The binder, a nanobody, covers a surface of strands, a short loop and the edge of a helix on a cyclic nucleotide-binding domain-containing protein from Rhodospirillales. All structures and binding changes here are computational predictions, not observations.

Target: MNNSARRVIFPKGATVFAEGEPGTTAYVVESGRVAVFKTVKGKRVEIGDVTQGGIFGEMALIDDHPRMASAVAEEETACVIIGKERLSEQLDKAPKGVKVIVNALLGNIRAMGAELAEATVILAHDAD

Starting binder: QVQLVESGGGSVQAGGSLRLSCAASGYTIILYVMAWFRQAPGKGDERVAVINPAFEVINYADSVKGRFTISQDNAKNTVYLQMNSLKPEDTALYYCASKLPTYFSSDPYNWGQGTQVTVSS

In silico complex, binder last:
């Protein structure tokens, strides 16, 4: 099987994926910049700024939950696409304890991200 | 204490080869994005090669594709840059750099001191 990396270029402003969607791909940024954010009561709350070398979109592939956040290219961005099969192959080789810990950490990250986004909107409202 | 120490620079005639090394201490390189940058006189910094550890993703600047190869030896905690078919425009101070492949990629690289490469015509 050919192991060649698949690549994609996102123009400035392109949505890579939206919060709440099912996810089948992850990405490694080769150039450019991707904003990662949640939307709470119509307000965008930034939770990441991914540039060259960064990885995003991996959580939905690992724990099979919907996309935690939206990802948008803030400039022309080139990515390597990581399919679910490639990620699953790596995870299947891990000891069971490591897999359990990784999934627990992802659950914690999802919960903390949601709480931070809610708190950010509350604090912005209170400051008005 | 995290440190990156480059070596292997020097002077070589055009068409020649050099191999740069970057020895890391204070952390394990397999968890980091590792990169080589260069700064030529009168030019800004150029990112010439990057290796992402998670999926073995390697990227090269167009100016060095086919001539330079980034690699790492995890047992020696060392990253290499093999430079072949060198040209005078490859003359620069070469830096090794590292950072975590996280959502907060704006975090600064950890930098080495650099090693000089000079290519004479």
């Amino acid at each position: 099987m050919n192991n060649s990396a698949r690549r994609v270029i996102f123009p400035k402003g392109a949505t890579v994926f939206a919060e709440g969607e099912p996810g089948t791909t992850a990405y490694v940024v080769e150039s450019g910049r991707v904003a990662v954010f949640k939307t709470v009561k119509g307000k965008r709350v930034e939770i990441g700024d991914v540039t060259q070398g960064g990885i995003f979109g991996e959580m939905a592939l690992i724990d099979d939950h919907p996309r935690m956040a939206s990802a948008v290219a803030e400039e022309e961005t080139a990515c390597v696409i990581i399919g679910k099969e490639r990620l699953s192959e790596q995870l299947d080789k891990a000891p069971k304890g490591v897999k359990v810990i990784v999934n627990a950490l992802l659950g914690n990250i999802r919960a903390m991200g949601a709480e931070l986004a809610e708190a950010t909107v509350i604090l912005a409202h209170d400051a008005d | 204490q995290v440190q990156l120490v480059e070596s292997g620079g020097g002077s070589v005639q055009a068409g020649g080869s050099l191999r740069l090394s970057c020895a890391a201490s204070g952390y394990t390189i397999i968890l980091y994005v590792m990169a080589w940058f260069r700064q030529a006189p009168g030019k800004g910094d150029e990112r010439v090669a990057v290796i992402n550890p998670a999926f073995e993703v390697i990227n090269y600047a167009d100016s060095v594709k086919g001539r330079f190869t980034i690699s790492q030896d995890n047992a020696k905690n060392t990253v290499y840059l093999q430079m072949n078919s060198l040209k005078p425009e490859d003359t620069a101070l070469y830096y090794c750099a590292s950072k975590l492949p996280t959502y907060f990629s704006s975090d600064p690289y950890n930098w080495g001191q650099g090693t000089q490469v000079t290519v004479s015509s």

Numbering is sequential along each chain, not by an antibody scheme.

## Candidate 1: K99R, S105N

In the binder's CDR3, Lys99 hydrogen-bonds to target Thr51 and the Gln52 backbone, while Ser105 grazes target Asp49 and Thr51. After K99R and S105N, the binder is predicted to hold the target more tightly than the starting design does.

Arg99 keeps only the Thr51 bond, and Asn105 has no lasting contact. Binder Asn59 gains a bond to the target Glu30 backbone, though other contacts go. Neither change can be credited alone, and both carry forward.

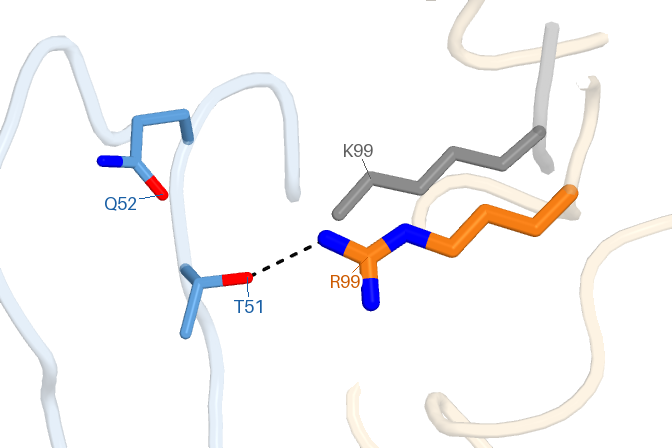
K99R beside target Thr51 and Gln52, with the old side chain gray, the new one orange and target residues blue. The close-ups each come from a single predicted structure, whose polar contacts are dashed; the text goes by what most predictions agree on, which may be fewer bonds.

## Candidate 2: P108Y

CDR3 Pro108 has no stable contact with the target. The P108Y substitution enhances predicted affinity over the best design so far and is kept.

Tyr108 only brushes target Gln52, but binder Ser106 gains hydrogen bonds to target Thr51 and the backbones of Asp49 and Thr51. The benefit may be indirect, through a better-seated loop.

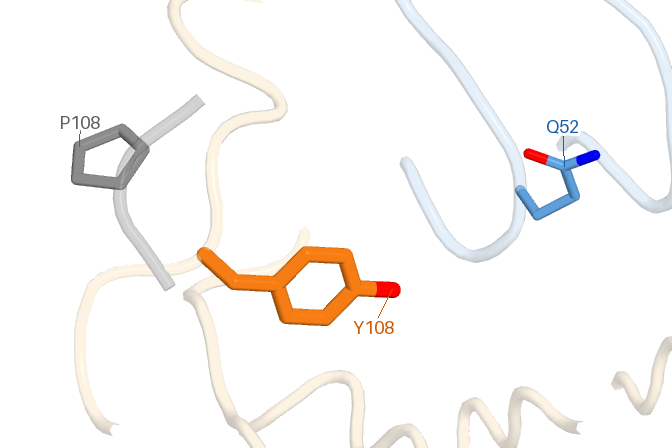
P108Y near target Gln52, with the old binder laid onto the new pose.

## Candidate 3: V57I, R99Q, F104G

CDR2 Val57 rests against target Val28, Glu30 and Val80. In CDR3, Arg99 now bonds to the target Gln52 backbone, and Phe104 skims target Ile47 and Gly48. With these changes, the complex is expected to form far less readily than with the best design so far.

Ile57 loses Glu30, Gln99 loses the bond, and Gly104 merely grazes target Asp49. Shorter reach at 99 or a floppier loop could be responsible. None is kept.

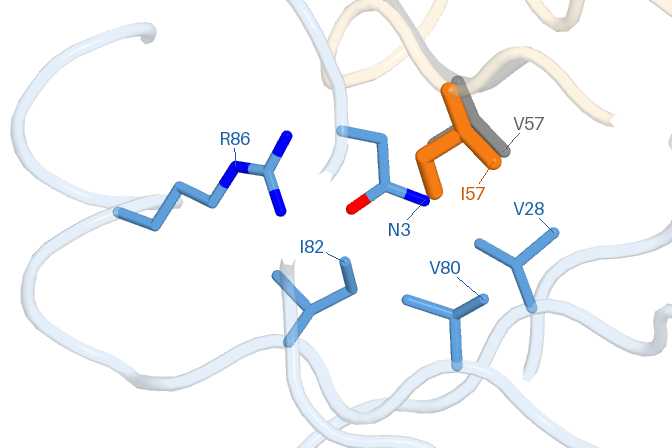
V57I among target Asn3, Val28, Val80, Ile82 and Arg86, with the old binder laid onto the new pose.

## Candidate 4: V50A, P101Y

CDR2 Val50 leans on target Gln52, while CDR3 Pro101 meets target Ile55 through packing and a backbone hydrogen bond. V50A and P101Y yield a much looser modelled binder and are dropped.

Both positions retain only glancing contacts, and binder Arg47 and Ser106 lose hydrogen bonds. Tyrosine may be too bulky to let the backbones meet, though the smaller alanine may also contribute.

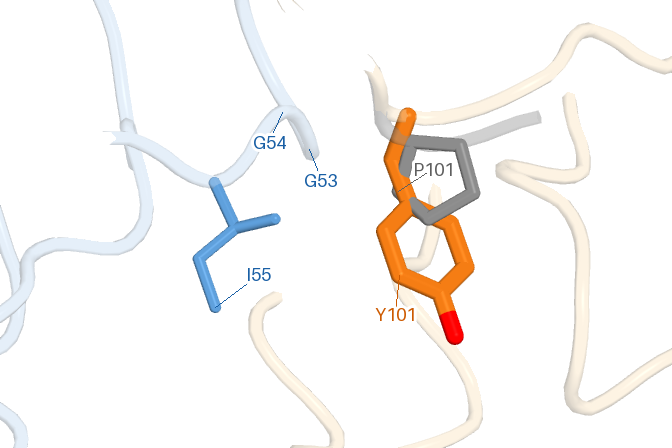
P101Y beside target Gly53, Gly54 and Ile55.

## Candidate 5: T28S, P53V, Y103S

CDR1 Thr28 and CDR2 Pro53 have no lasting target contacts. CDR3 Tyr103 lies against target Ile47 and pairs backbones with Asp49. The predicted effect on binding is positive, and all three changes carry forward.

Ser28 and Val53 remain off the interface. Ser103 keeps the pairing and contacts target Phe56, while binder Phe104 adds a backbone bond to Asp49. A small residue at 103 plausibly lets CDR3 lie closer along the strand, but its share is not isolated.

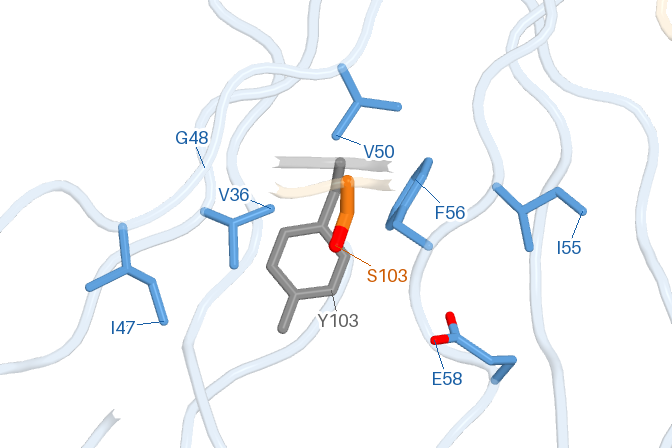
Y103S with target residues including Ile47, Phe56 and Glu58.

## Candidate 6: F104L

CDR3 Phe104 pairs backbones with target Asp49. After F104L, the modelled binder holds on about as tightly as the best design so far.

Leu104 makes the same bond, suggesting that the aromatic ring is dispensable. Phe104 stays.

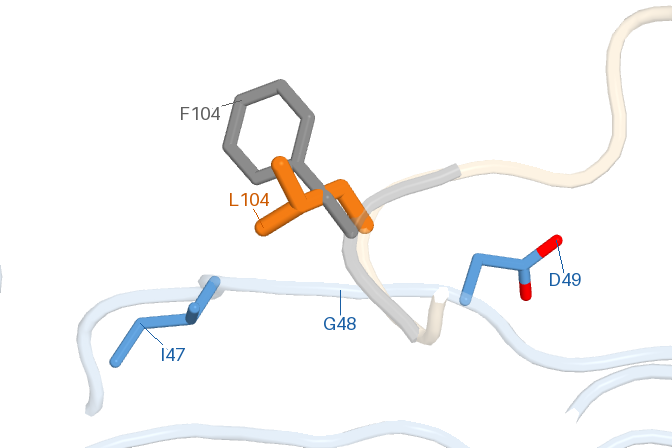
F104L beside target Ile47, Gly48 and Asp49.

## Candidate 7: F55D

CDR2 Phe55 nestles against target Val28, Ile55, Ile82 and Arg86. The F55D substitution sharply reduces predicted affinity and is discarded.

The binder can no longer be placed reliably, so its contacts are unknown. A short, charged side chain probably suits this largely hydrophobic patch poorly, even with Arg86 nearby.

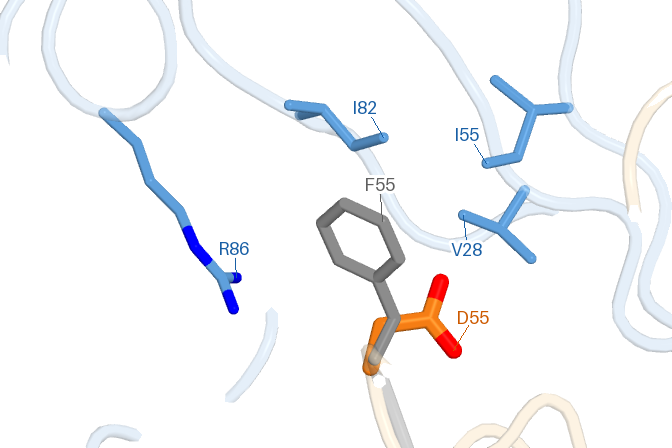
F55D laid onto the earlier pose, with target Val28, Ile55, Ile82 and Arg86.

## Candidate 8: V57H, T102F

CDR2 Val57 covers target Val28, Glu30 and Val80, and CDR3 Thr102 lightly touches target Val50, Gly54 and Ile55. With V57H and T102F, the complex is predicted to form far less readily, so neither is kept.

No dependable binding geometry emerges. Either larger side chain might crowd the strands.

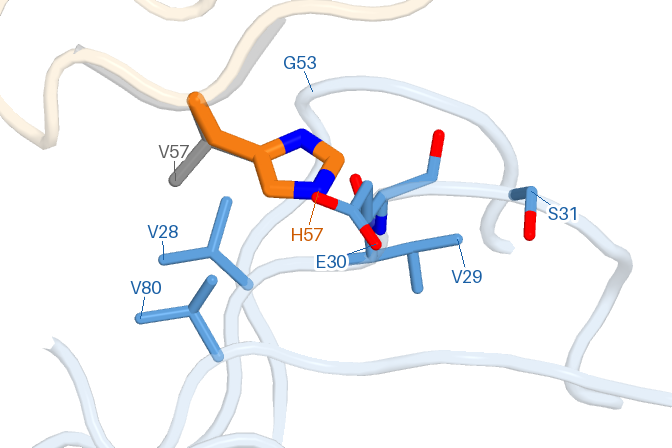
V57H laid onto the earlier pose, with target residues including Val28, Glu30 and Val80.

## Candidate 9: P101N

CDR3 Pro101 sits against target Ile55 and bonds to its backbone. P101N yields a looser predicted binder than the best design so far and is dropped.

Asn101 preserves both interactions, so local contacts do not explain the loss. Proline's ring may help by holding the loop in shape.

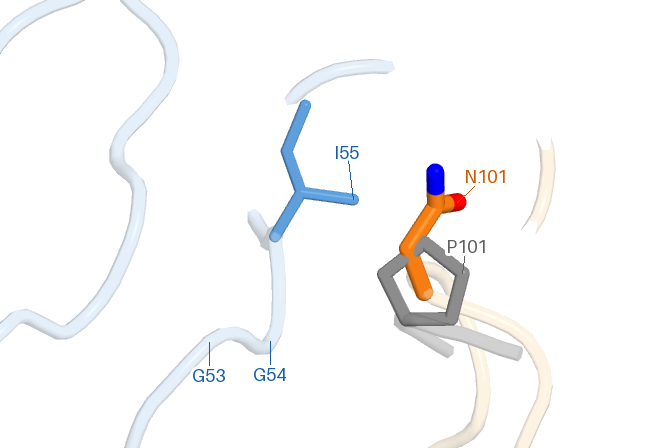
P101N beside target Gly53, Gly54 and Ile55.

## Candidate 10: V57I, N105A, S106T

CDR2 Val57 contacts target Val28, Glu30 and Val80. In CDR3, Asn105 brushes target Asp49, and Ser106 hydrogen-bonds to target Asp49 and Thr51. The computed effect on binding is negative, and the changes are set aside.

Ile57 and Ala105 keep the old contacts. Thr106 touches the same partners without hydrogen-bonding, and binder Phe104 loses its backbone bond. This points to threonine's extra methyl group, without proving it responsible.

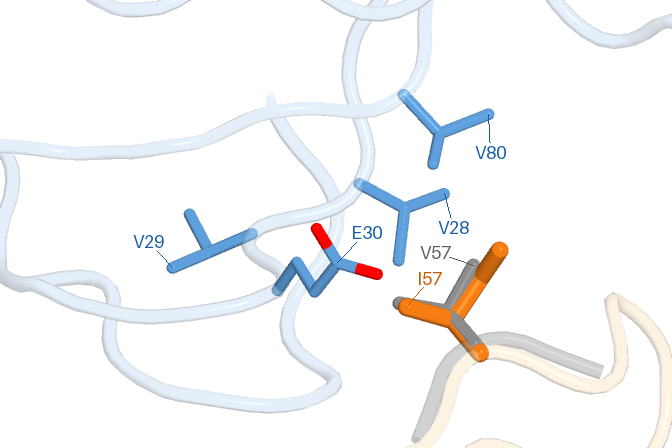
V57I against target Val28, Val29, Glu30 and Val80.

## Candidate 11: V50E, N59L, S106R

CDR2 Val50 and Asn59 both touch target Gln52, and Asn59 also bonds to the target Glu30 backbone. CDR3 Ser106 bonds to target Asp49 and Thr51. After these changes, the binder is expected to hold on far more loosely, and none is retained.

The pose shifts. Glu50 leaves Gln52, Leu59 loses the hydrogen bond, and Arg106 trades Asp49 for target Gln52 and Gly53. Binder Val33 and Asn52 lose contacts too, suggesting that the new side chains do not fit the original seating.

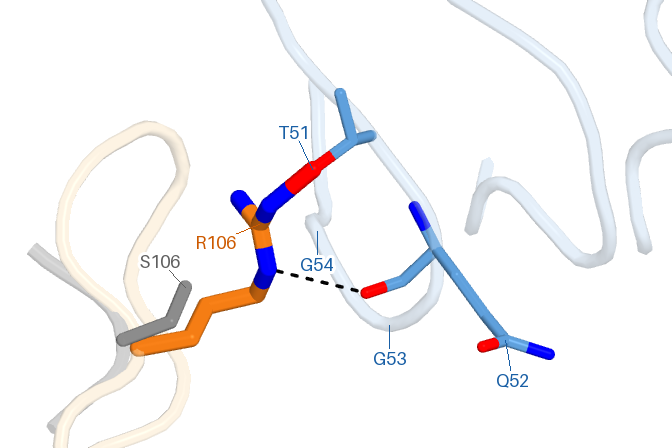
S106R beside target Thr51 through Gly54, with the old binder laid onto the new pose.

## Candidate 12: P101I, S103L

CDR3 Pro101 and Ser103 pair backbones with target Ile55 and Asp49 respectively, and Ser103 touches target Phe56. The substitutions reduce predicted affinity and are dropped.

Ile101 keeps proline's contacts, but Leu103 loses both the pairing and Phe56. Bulk at 103 may lift the loop, and losing proline's rigidity may add to the cost.

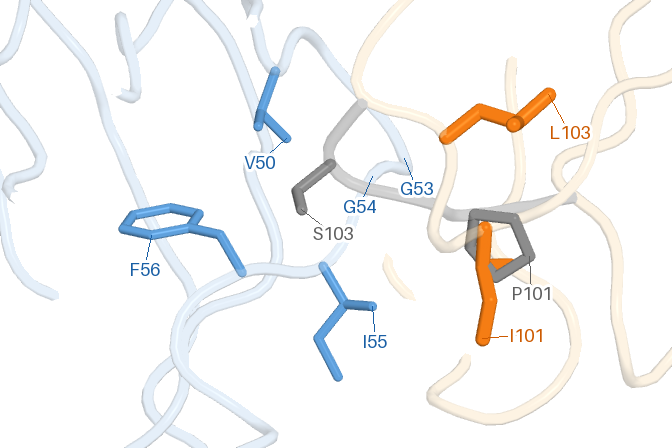
P101I and S103L with target Val50 and Gly53 through Phe56.

## Candidate 13: N105Q

CDR3 Asn105 only grazes target Asp49. With N105Q, the modelled complex forms about as readily as with the best design so far.

Gln105 makes the same faint contact, consistent with a peripheral position. Asn105 stays.

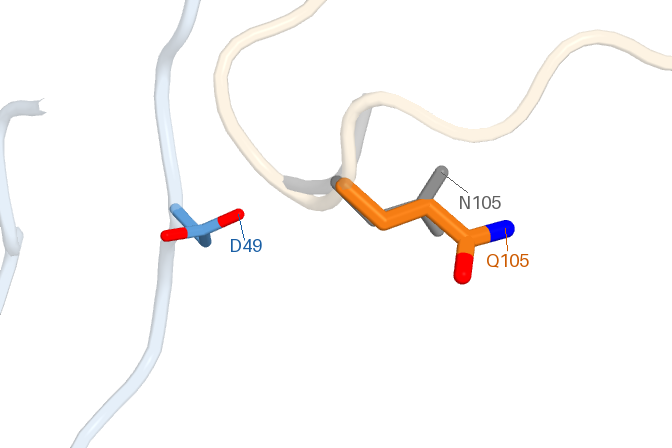
N105Q near target Asp49.

## Candidate 14: R99A

CDR3 Arg99 hydrogen-bonds to the target Gln52 backbone. R99A yields a looser computed binder and is not kept.

Ala99 makes no lasting contact, and binder Phe104 and Ser106 lose their bonds to the target backbone. Arginine seems both to reach the target and to steady the rest of CDR3.

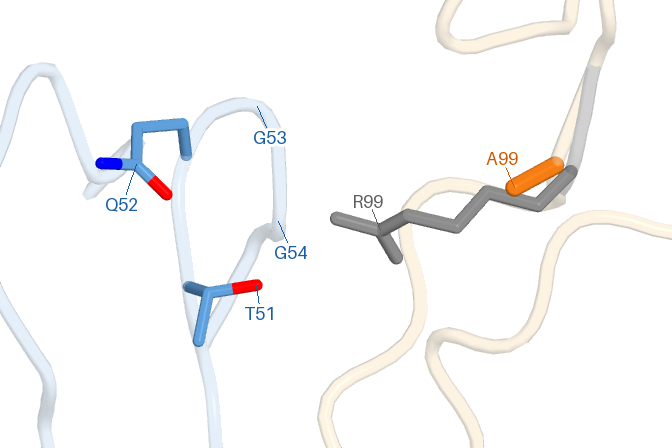
R99A beside target Thr51 through Gly54.

## Candidate 15: V50A, N59S

CDR2 Val50 touches target Gln52, while binder Asn59 lies against target Glu30 and Gln52 and bonds to the Glu30 backbone. The predicted effect on binding is negative, so both changes are dropped.

Ala50 still meets Gln52. Ser59 keeps the backbone bond and adds one to Gln52, but stops packing against Glu30. The smaller side chains probably fill this space less well.

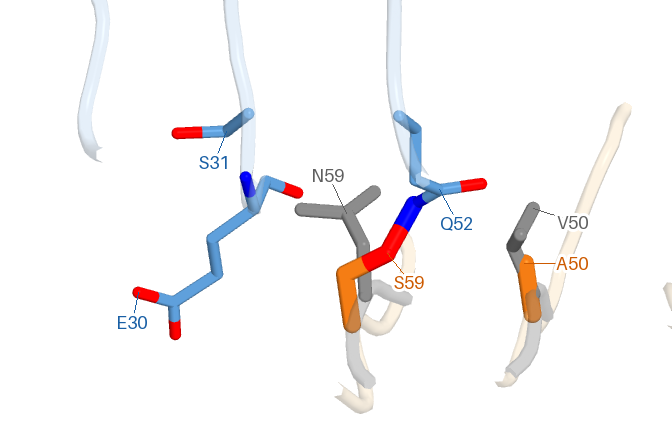
N59S and V50A near target Glu30, Ser31 and Gln52.

## Candidate 16: F55I

CDR2 Phe55 spans target Val28, Ile55, Ile82 and Arg86. After F55I, the binder is predicted to grip more loosely than the best design so far, and phenylalanine stays.

The new isoleucine reaches only target Val28 and Ile55. It costs less than aspartate, suggesting that both hydrophobicity and reach matter.

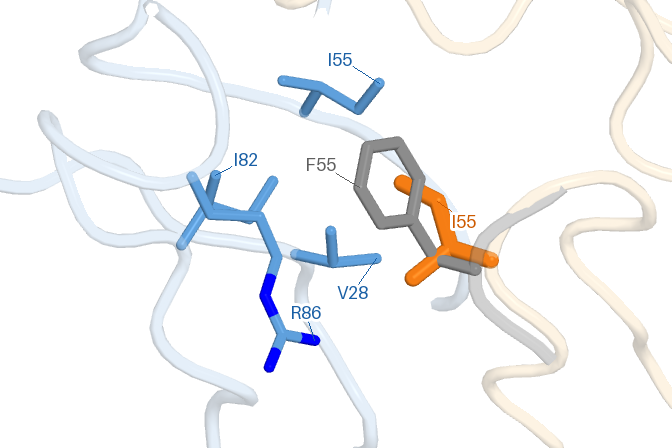
F55I with target Val28, Ile55, Ile82 and Arg86.

## Candidate 17: V50H, P101R

CDR2 Val50 rests on target Gln52, and CDR3 Pro101 packs and bonds with target Ile55. These substitutions greatly reduce predicted affinity and are discarded.

The binder's placement becomes uncertain. Large polar side chains may not fit at either site, though their effects cannot be separated.

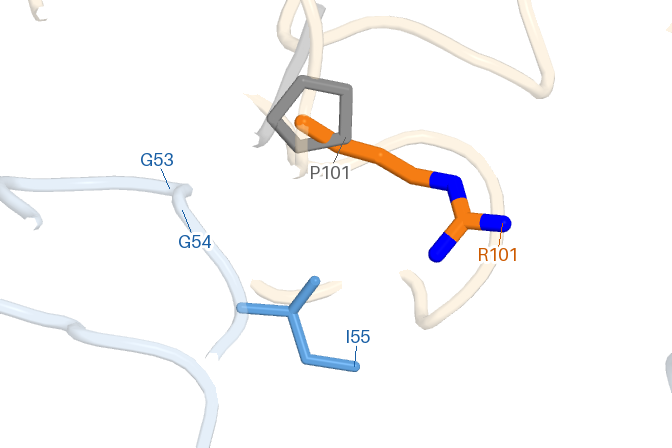
P101R laid onto the earlier pose, with target Gly53, Gly54 and Ile55.

## What the predictions favor

Candidate 5 is the best overall, carrying T28S, P53V, K99R, Y103S, S105N and P108Y. It is predicted to bind far better than the start, with a confidently modelled interface.

Final binder: QVQLVESGGGSVQAGGSLRLSCAASGYSIILYVMAWFRQAPGKGDERVAVINVAFEVINYADSVKGRFTISQDNAKNTVYLQMNSLKPEDTALYYCASRLPTSFNSDYYNWGQGTQVTVSS

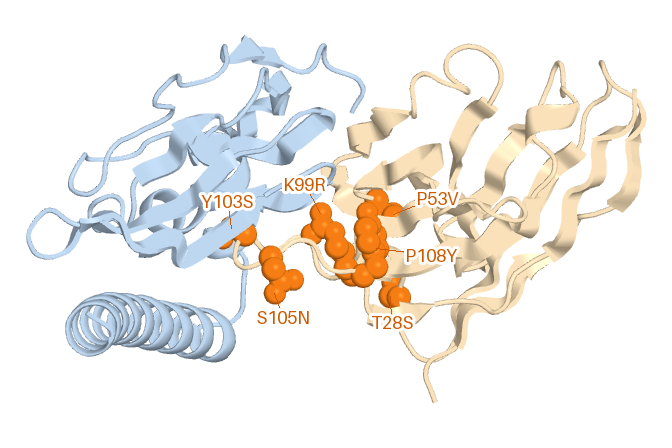
The whole final complex, target pale blue and binder pale orange, with side chains that differ from the start as orange spheres.

In CDR2, the predictions favor a large hydrophobic ring at 55, spanning the target patch from Val28 to Arg86. Compact valines at 50 and 57 and a hydrogen-bonding asparagine at 59 also appear suitable, though these are only changed in combinations. Binder Val33, Arg47 and Asn52 contact target Gln52 or Gly53 but remain untested.

In CDR3, they favor close backbone pairing with target Asp49 and Ile55. This appears to be supported by a long hydrogen-bond donor in Arg99, a rigid Pro101, Tyr108 and, less certainly, small serines at 103 and 106. Leucine is tolerated at 104 and glutamine at 105.

They argue against an acidic or smaller residue at 55, truncating Arg99 and replacing Pro101. More tentatively, they disfavor added bulk at binder positions 50, 57, 102, 103 and 106.